Client: A helical tyrosine, flanked in the site by a proline and a glutamate, marks this patch of fucose mutarotase isoform 2. How does the nanobody meet it?

Target sequence: MVALKGVPALLSPELLYALARMGHGDEIVLADLNFPASSICQCGPMEIRADGLGIPQLLEAVLKLLPLDTYVESPAAVMELVPSDKERGLQTPVWTEYESILRRAGCVRALAKIERFEFYERAKKAFAVVATGC

Starting nanobody: EVQLVESGGGLVQAGGSLRLSCAASGFTSPIDLMTWYRQAPGKEREWVAAIFGEDITVYADSVKGRFTISRDNSKNTVYLQMNSLKPEDTAVYYCNVSVLNSRRRLDSYWGQGTQVTVSS

Consultant: All structures here are predictions, and each verdict on binding is computed from them rather than measured. Numbering is sequential along each chain, with no antibody scheme.

The target helix presents Pro13, Glu14, Leu16 and Tyr17 to the binder's CDR loops and framework Trp47. CDR2 also lies by the target's N-terminal loop, while CDR3 meets the loop and strand from Gly44 to Glu47. Every substitution is in the binder, and each design is compared with the incumbent, the best so far.

Client: What does F52L+L100Y do?

Consultant: Predicted binding is about the same, so the starting design stays. In CDR2, Leu52 keeps the phenylalanine's contacts with target Leu16 and Tyr17 but no longer reaches Ala20. In CDR3, Tyr100 rests against target Met46, as the leucine does.

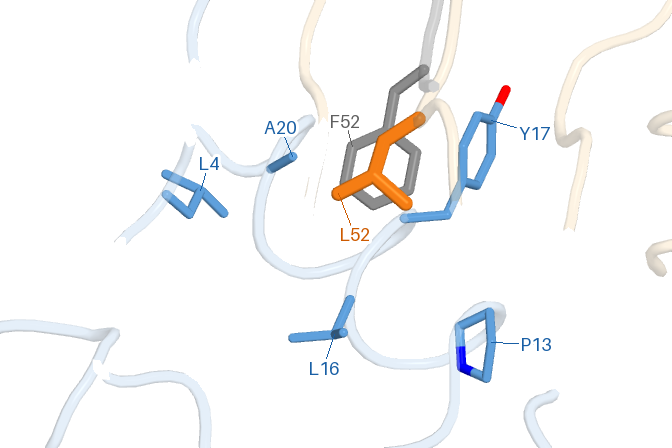
F52L beside target Leu16, Tyr17 and Ala20, with the old side chain gray, the new one orange and target residues blue. These views use one predicted model apiece and draw its polar contacts as dashes; only those that persist from model to model count as bonds in the text.

Client: And L33S+R103T?

Consultant: Predicted affinity falls sharply. Leu33 in CDR1 covers target Pro13, Glu14 and Tyr17, whereas Arg103 in CDR3 only grazes target Gln42. The variant cannot be placed reliably. A small polar serine may leave the helix poorly covered, though neither substitution is tested alone.

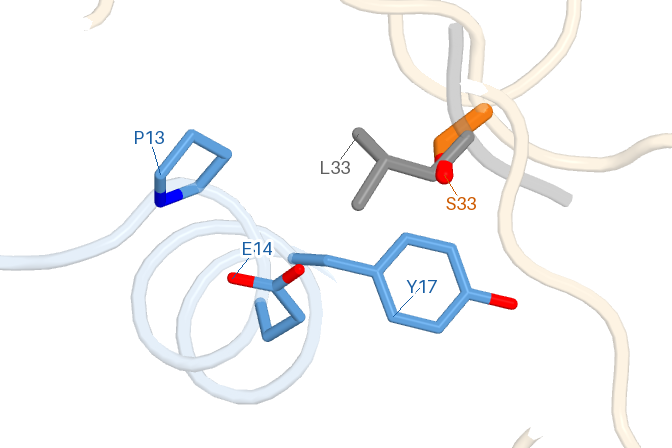
L33S, laid onto the incumbent's pose, with target Pro13, Glu14 and Tyr17.

Client: How about Y59K+R105P?

Consultant: The modelled interaction gets much weaker, and its geometry is uncertain. Tyr59 in CDR2 has no consistent target contact, while Arg105 in CDR3 lies against target Glu47, near the like-charged Arg49. Proline removes that charge but restricts the backbone, which might disturb the neighboring hydrogen bond to the target strand.

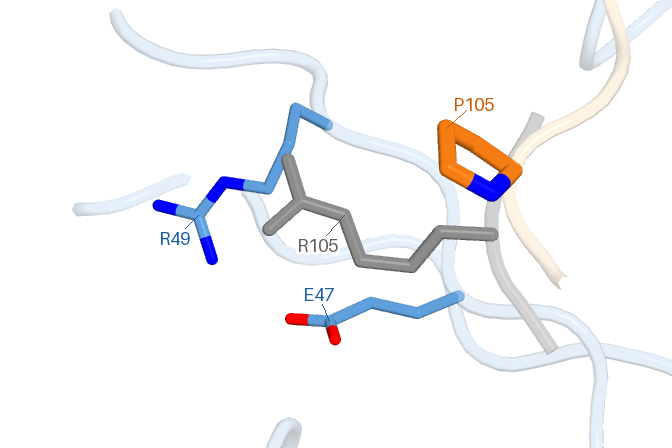
R105P with target Glu47 and Arg49.

Client: What happens with D55R+V58A+S108T?

Consultant: Predicted binding is weaker, and the binder sits differently. Val58 in CDR2 nestles against target Leu4 and Leu16, but Ala58 merely brushes Leu65. CDR3 position 108 goes from skimming target Glu14 to contacting Pro13, and CDR2 position 55 stays unengaged. Lost hydrophobic bulk at 58 is one possible cause.

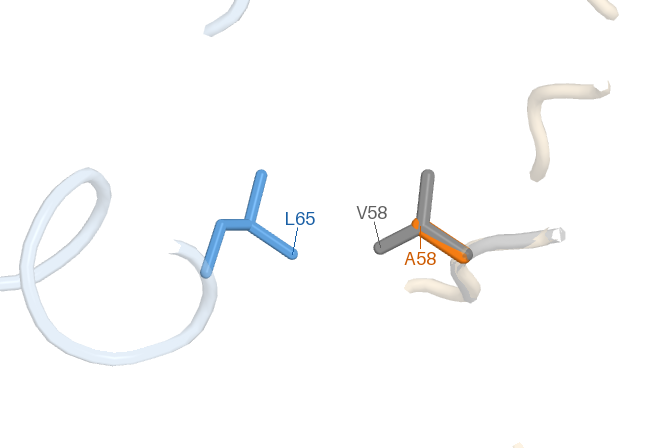
V58A near target Leu65, with the old binder laid onto the new pose.

Client: And T35L+R104Y+R105N?

Consultant: Predicted affinity falls a long way, leaving no dependable pose. In the incumbent, CDR1 Thr35 touches target Pro13 and Arg105 touches target Glu47. Binder Arg104 hydrogen-bonds to the backbone of target Gly44 and pairs backbone to backbone with Glu47. Two contact regions change together, so either could be responsible.

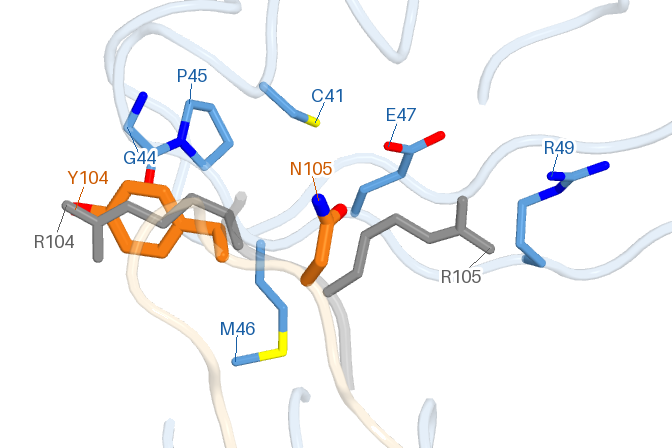
R104Y+R105N, laid onto the incumbent's pose, with target Gly44, Pro45, Glu47 and Arg49.

Client: What comes of L33V+I56T?

Consultant: Predicted binding is far weaker, with no trustworthy placement. Valine is shorter than the leucine spanning target Pro13, Glu14 and Tyr17, so it may leave a gap in these surroundings. Ile56 in CDR2 only skims target Met1 and Val2, but making it polar could also matter.

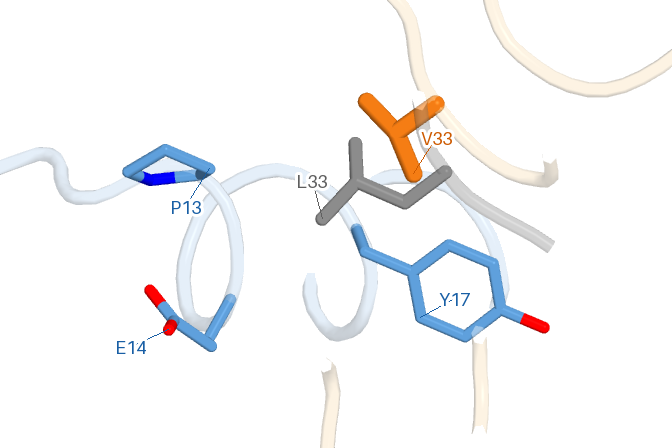
L33V with target Pro13, Glu14 and Tyr17.

Client: How does D55E+R104G fare?

Consultant: The modelled interaction gets weaker, and the pose is unresolved. Binder Asp55 has no regular partner, whereas Arg104 lies along target Gly44 and Pro45. Glycine removes that side chain and may loosen the backbone that pairs with target Glu47.

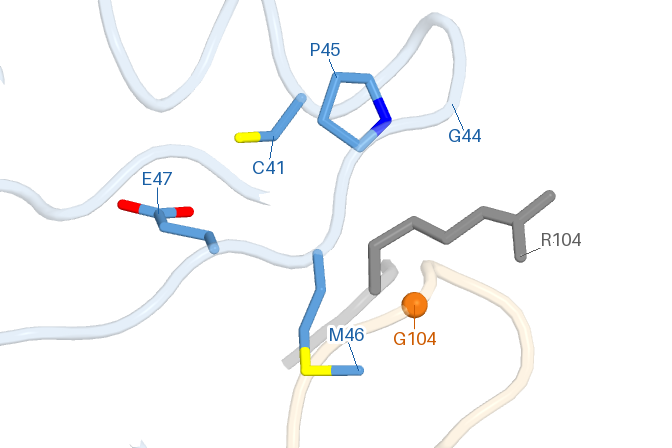
R104G, laid onto the incumbent's pose, with target Gly44, Pro45 and Glu47.

Client: And D55R+N101D?

Consultant: Predicted affinity falls. Neither position 55 nor CDR3 position 101 steadily touches the target, before or after, so their contacts do not explain it. The pose shifts: framework Tyr37 gains target Ala9 and Leu11, while binder Asp32 loses its hydrogen bond to Tyr17, and binder Leu33 and Thr35 leave Glu14 and Pro13, respectively.

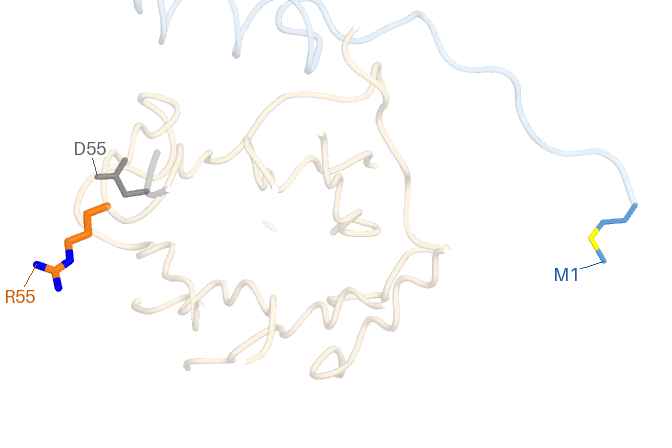
D55R with target Met1.

Client: What about A50S+F52L?

Consultant: Predicted binding is weaker. Ala50 in CDR2 grazes target Pro13; in a shifted pose, Ser50 grazes Leu16 instead, and Leu52 keeps target Tyr17 and Ala20 but loses Leu16. New framework contacts form, while binder Asp32 loses its hydrogen bond. Since F52L is tolerated alongside L100Y, the polar serine in a nonpolar spot is the likelier cause.

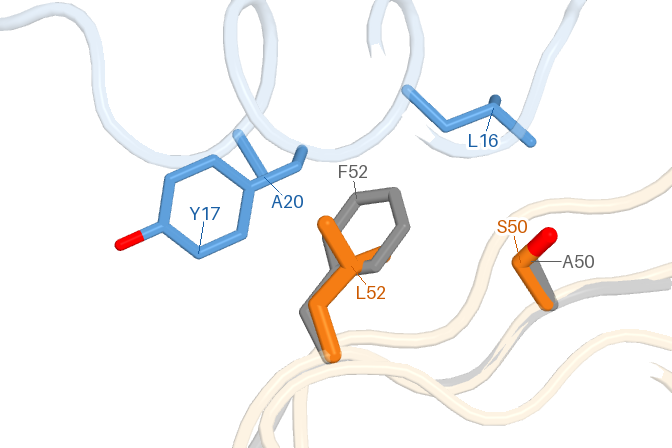
A50S+F52L with target Leu16, Tyr17 and Ala20, the old binder laid onto the new pose.

Client: What does L100Y+L106F do?

Consultant: Predicted affinity rises, and this becomes the incumbent. Leu106 in CDR3 touches target Glu14 and Tyr17; Phe106 keeps both and reaches Met46 and Ile48, bridging helix and strand. Tyr100 stays on target Met46. Binder Ser98 gains a hydrogen bond to target Glu14, while Asp32 loses its own to Tyr17. Given the earlier neutral design containing L100Y, the larger ring at 106 probably matters more.

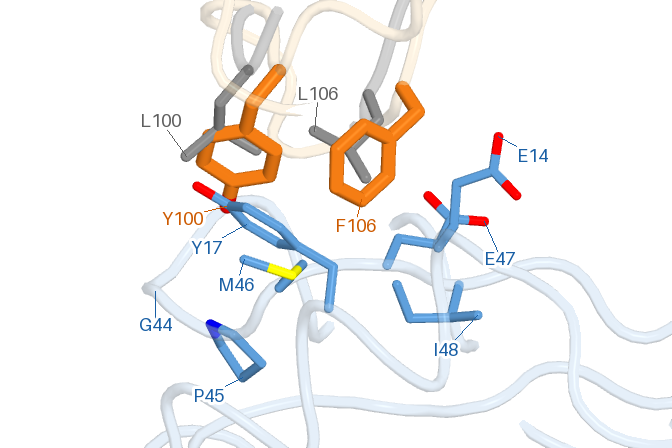
L100Y+L106F with target Glu14, Tyr17, Met46 and Ile48.

Client: And L33V+A50I on top of that?

Consultant: The modelled interaction gets stronger, so both carry forward. Ile50 presses against target Pro13, which alanine hardly reaches. Val33 keeps target Pro13 and Tyr17 but gives up Glu14. Binder Asp32 regains its hydrogen bond, and Trp47 and Val58 add contacts with target Ala9 and Val7, respectively. L33V fares badly in its earlier pairing, so added bulk nearby may compensate for the shorter valine.

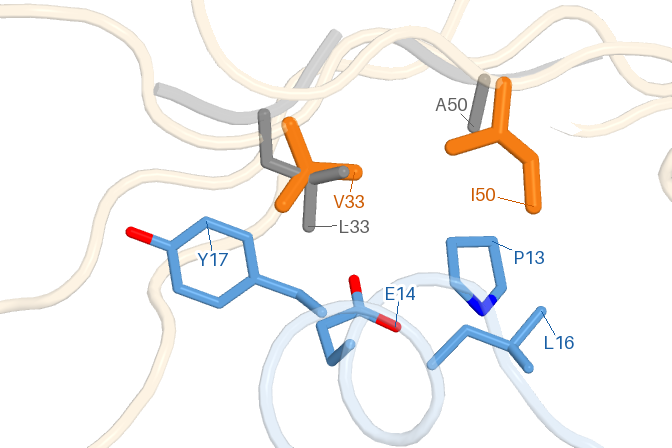
L33V+A50I with target Pro13, Glu14, Leu16 and Tyr17.

Client: How about I50S+T57E?

Consultant: Predicted binding is weaker. Ser50 scarcely reaches target Pro13, and binder Trp47 loses its hydrogen bonds to the backbone of target Ala9 and Leu11. CDR2 position 57 only brushes the target's N-terminus either way. This again suggests that position 50 needs nonpolar bulk, although the glutamate may contribute.

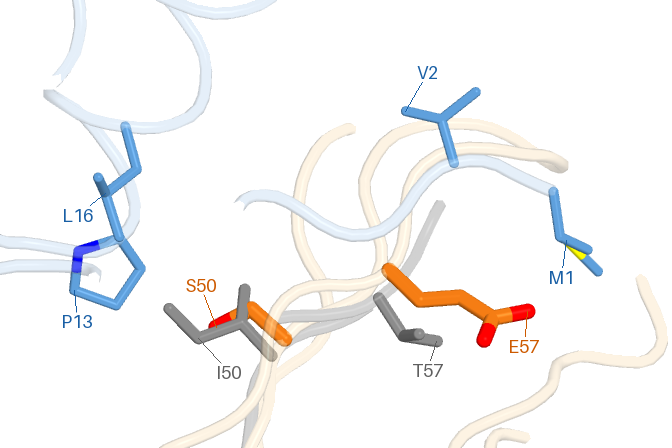
I50S+T57E with target Met1, Val2, Pro13 and Leu16.

Client: What happens with D32I+S98R+R104Q?

Consultant: Predicted affinity falls steeply, and no reliable complex emerges. The replaced residues hydrogen-bond to target Tyr17, Glu14 and Gly44, respectively. Isoleucine's side chain cannot form such a bond, and arginine may be too large for the serine's place despite the nearby negative charge. Their separate effects are unknown.

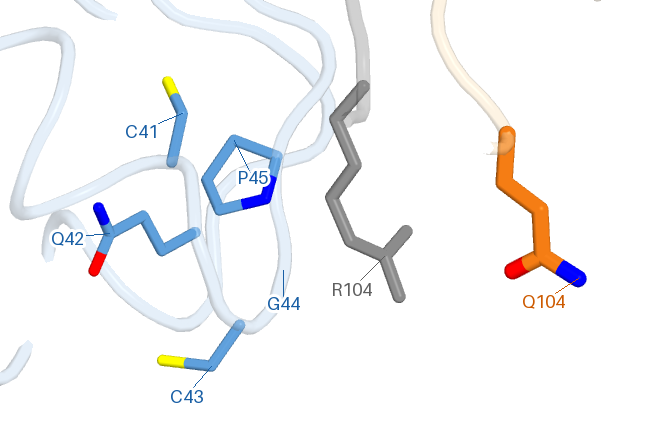
R104Q, laid onto the incumbent's pose, with target Cys43, Gly44 and Pro45.

Client: And F52P+Y100K+F106Y?

Consultant: The modelled interaction gets far weaker, without a settled pose. The incumbent's rings cover target Leu16 and Tyr17 from position 52, Met46 from 100, and Glu14 and Tyr17 from 106. Proline could distort CDR2, while lysine's charge and tyrosine's hydroxyl may be costly to bury.

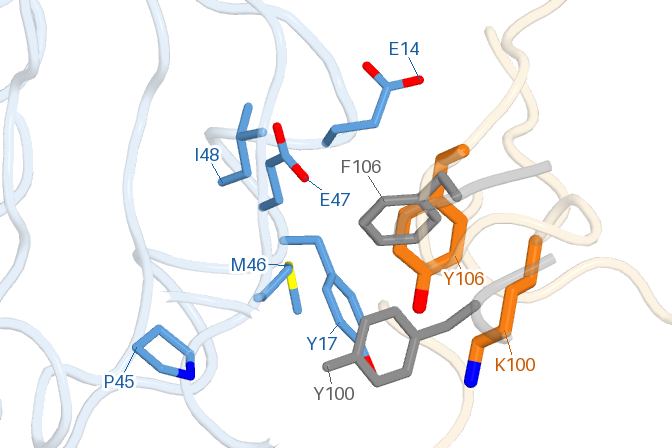
Y100K+F106Y with target Glu14, Tyr17, Met46 and Ile48.

Client: What comes of V58E+F106M+S108N?

Consultant: Predicted binding is much weaker, and the new contacts are uncertain. Glutamate puts a charge where Val58 meets the nonpolar target Val7, and flexible methionine replaces the ring against target Glu14 and Tyr17. Either seems a likelier cause than changing Ser108, which hardly meets Glu14.

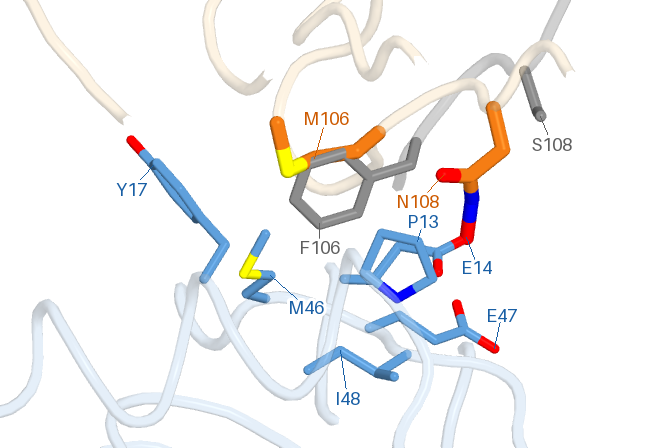
F106M+S108N with target Pro13, Glu14, Tyr17 and Ile48.

Client: How does I50A+F106L fare?

Consultant: Predicted affinity falls greatly, and the binder has no clear placement. Both positions revert to their starting residues, trimming the bulk against target Pro13, Glu14 and Tyr17. Binder Val33 remains, which fits the idea that it depends on larger neighbors.

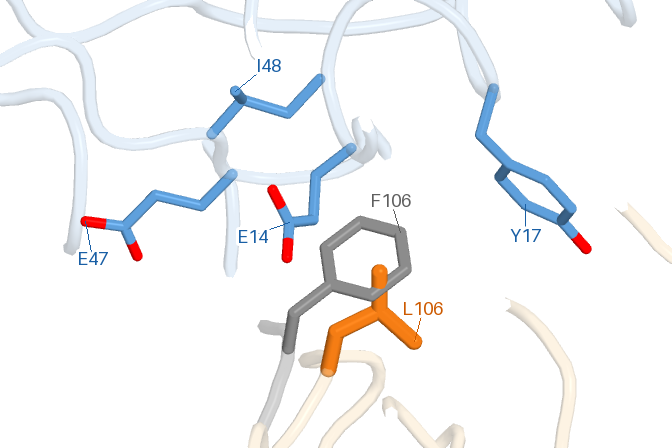
F106L, laid onto the incumbent's pose, with target Glu14, Tyr17 and Ile48.

Client: And R104Y+F106L?

Consultant: The modelled interaction gets much weaker. Tyr104 keeps the backbone pairing with target Glu47, but moves from Cys43, Gly44 and Pro45 to Cys41 and Gln42, losing the hydrogen bond to Gly44. Leu106 still meets target Glu14 and Tyr17, yet binder Val33 and Ser98 lose their packing against the helix. Backbone pairing alone seems insufficient, though either substitution could drive the loss.

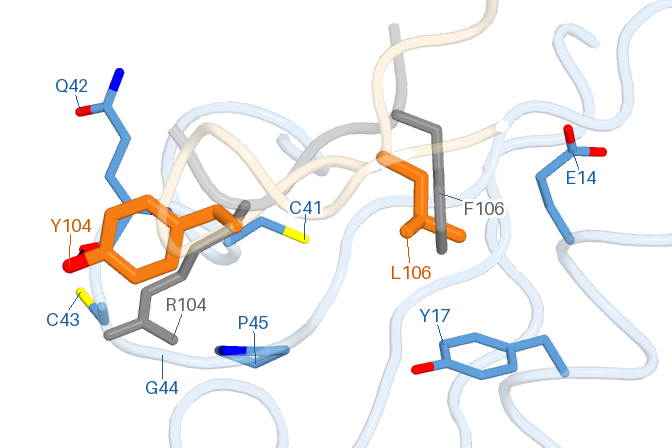
R104Y+F106L with target Glu14, Tyr17, Cys41, Gln42 and Gly44.

Client: What about F52L+D55W+N101T?

Consultant: Predicted binding is stronger, and all three carry forward. Where Asp55 has no steady partner, Trp55 lies against target Val2 and hydrogen-bonds to it backbone to backbone. Binder Thr57 also pairs with Val2 and touches Met1, while Ile56 meets target Leu4. Leu52 retains target Leu16 and Tyr17, and position 101 stays unengaged. Tryptophan's broad nonpolar face plausibly helps hold the N-terminal loop along CDR2, though no design isolates it.

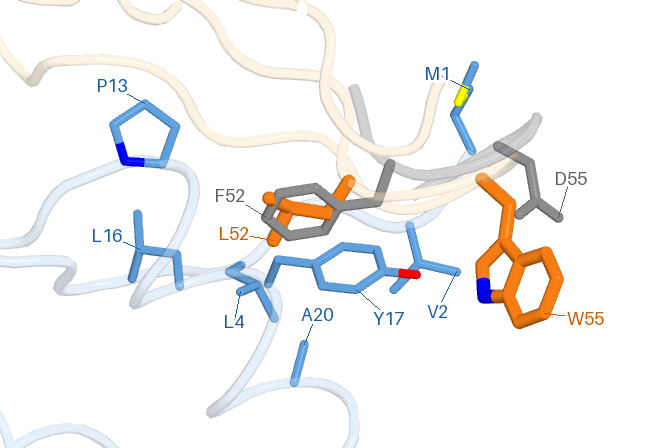
F52L+D55W with target Met1, Val2, Leu4, Leu16 and Tyr17.

Client: Which design is best overall?

Consultant: This last incumbent, whose predicted binding is far stronger than the start's. It carries L33V+A50I+F52L+D55W+L100Y+N101T+L106F.

Final nanobody: EVQLVESGGGLVQAGGSLRLSCAASGFTSPIDVMTWYRQAPGKEREWVAIILGEWITVYADSVKGRFTISRDNSKNTVYLQMNSLKPEDTAVYYCNVSVYTSRRRFDSYWGQGTQVTVSS

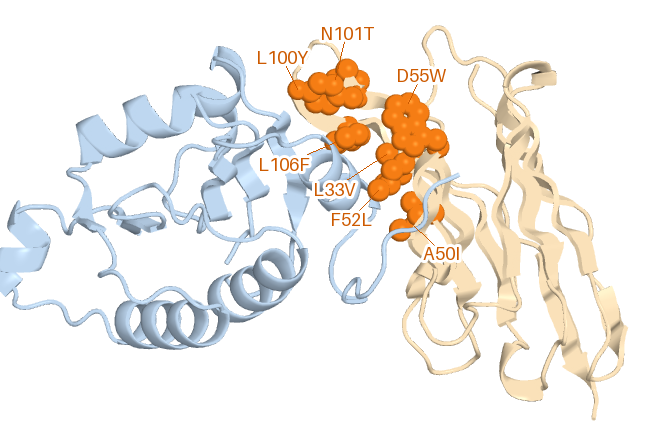
The final complex, with the target pale blue, the binder pale orange and side chains that differ from the start as orange spheres.

Client: So what does this target want from a binder?

Consultant: The predictions favor close nonpolar cover of its helix. Binder Val33, Trp47 and Ile50 gather around target Pro13, while Leu52 and Phe106 lie against Tyr17. Position 52 accepts leucine or phenylalanine, but valine at 33 is favored only in designs with Ile50 and Phe106. Short polar side chains, Asp32 and Ser98, supply hydrogen bonds to target Tyr17 and Glu14.

On either side, they favor backbone pairing supported by side chains. In CDR2, that means tryptophan at 55 and nonpolar residues at 56 and 58 along the target's N-terminal loop. In CDR3, it means Arg104 bonding to target Gly44 and Glu47, with leucine or tyrosine at 100 over Met46.

They disfavor designs with serine at 33 or 50, alanine or glutamate at 58, proline at 52 or 105, or a replacement for Arg104 or Phe106. These substitutions all come in combinations, so each warning is an inference.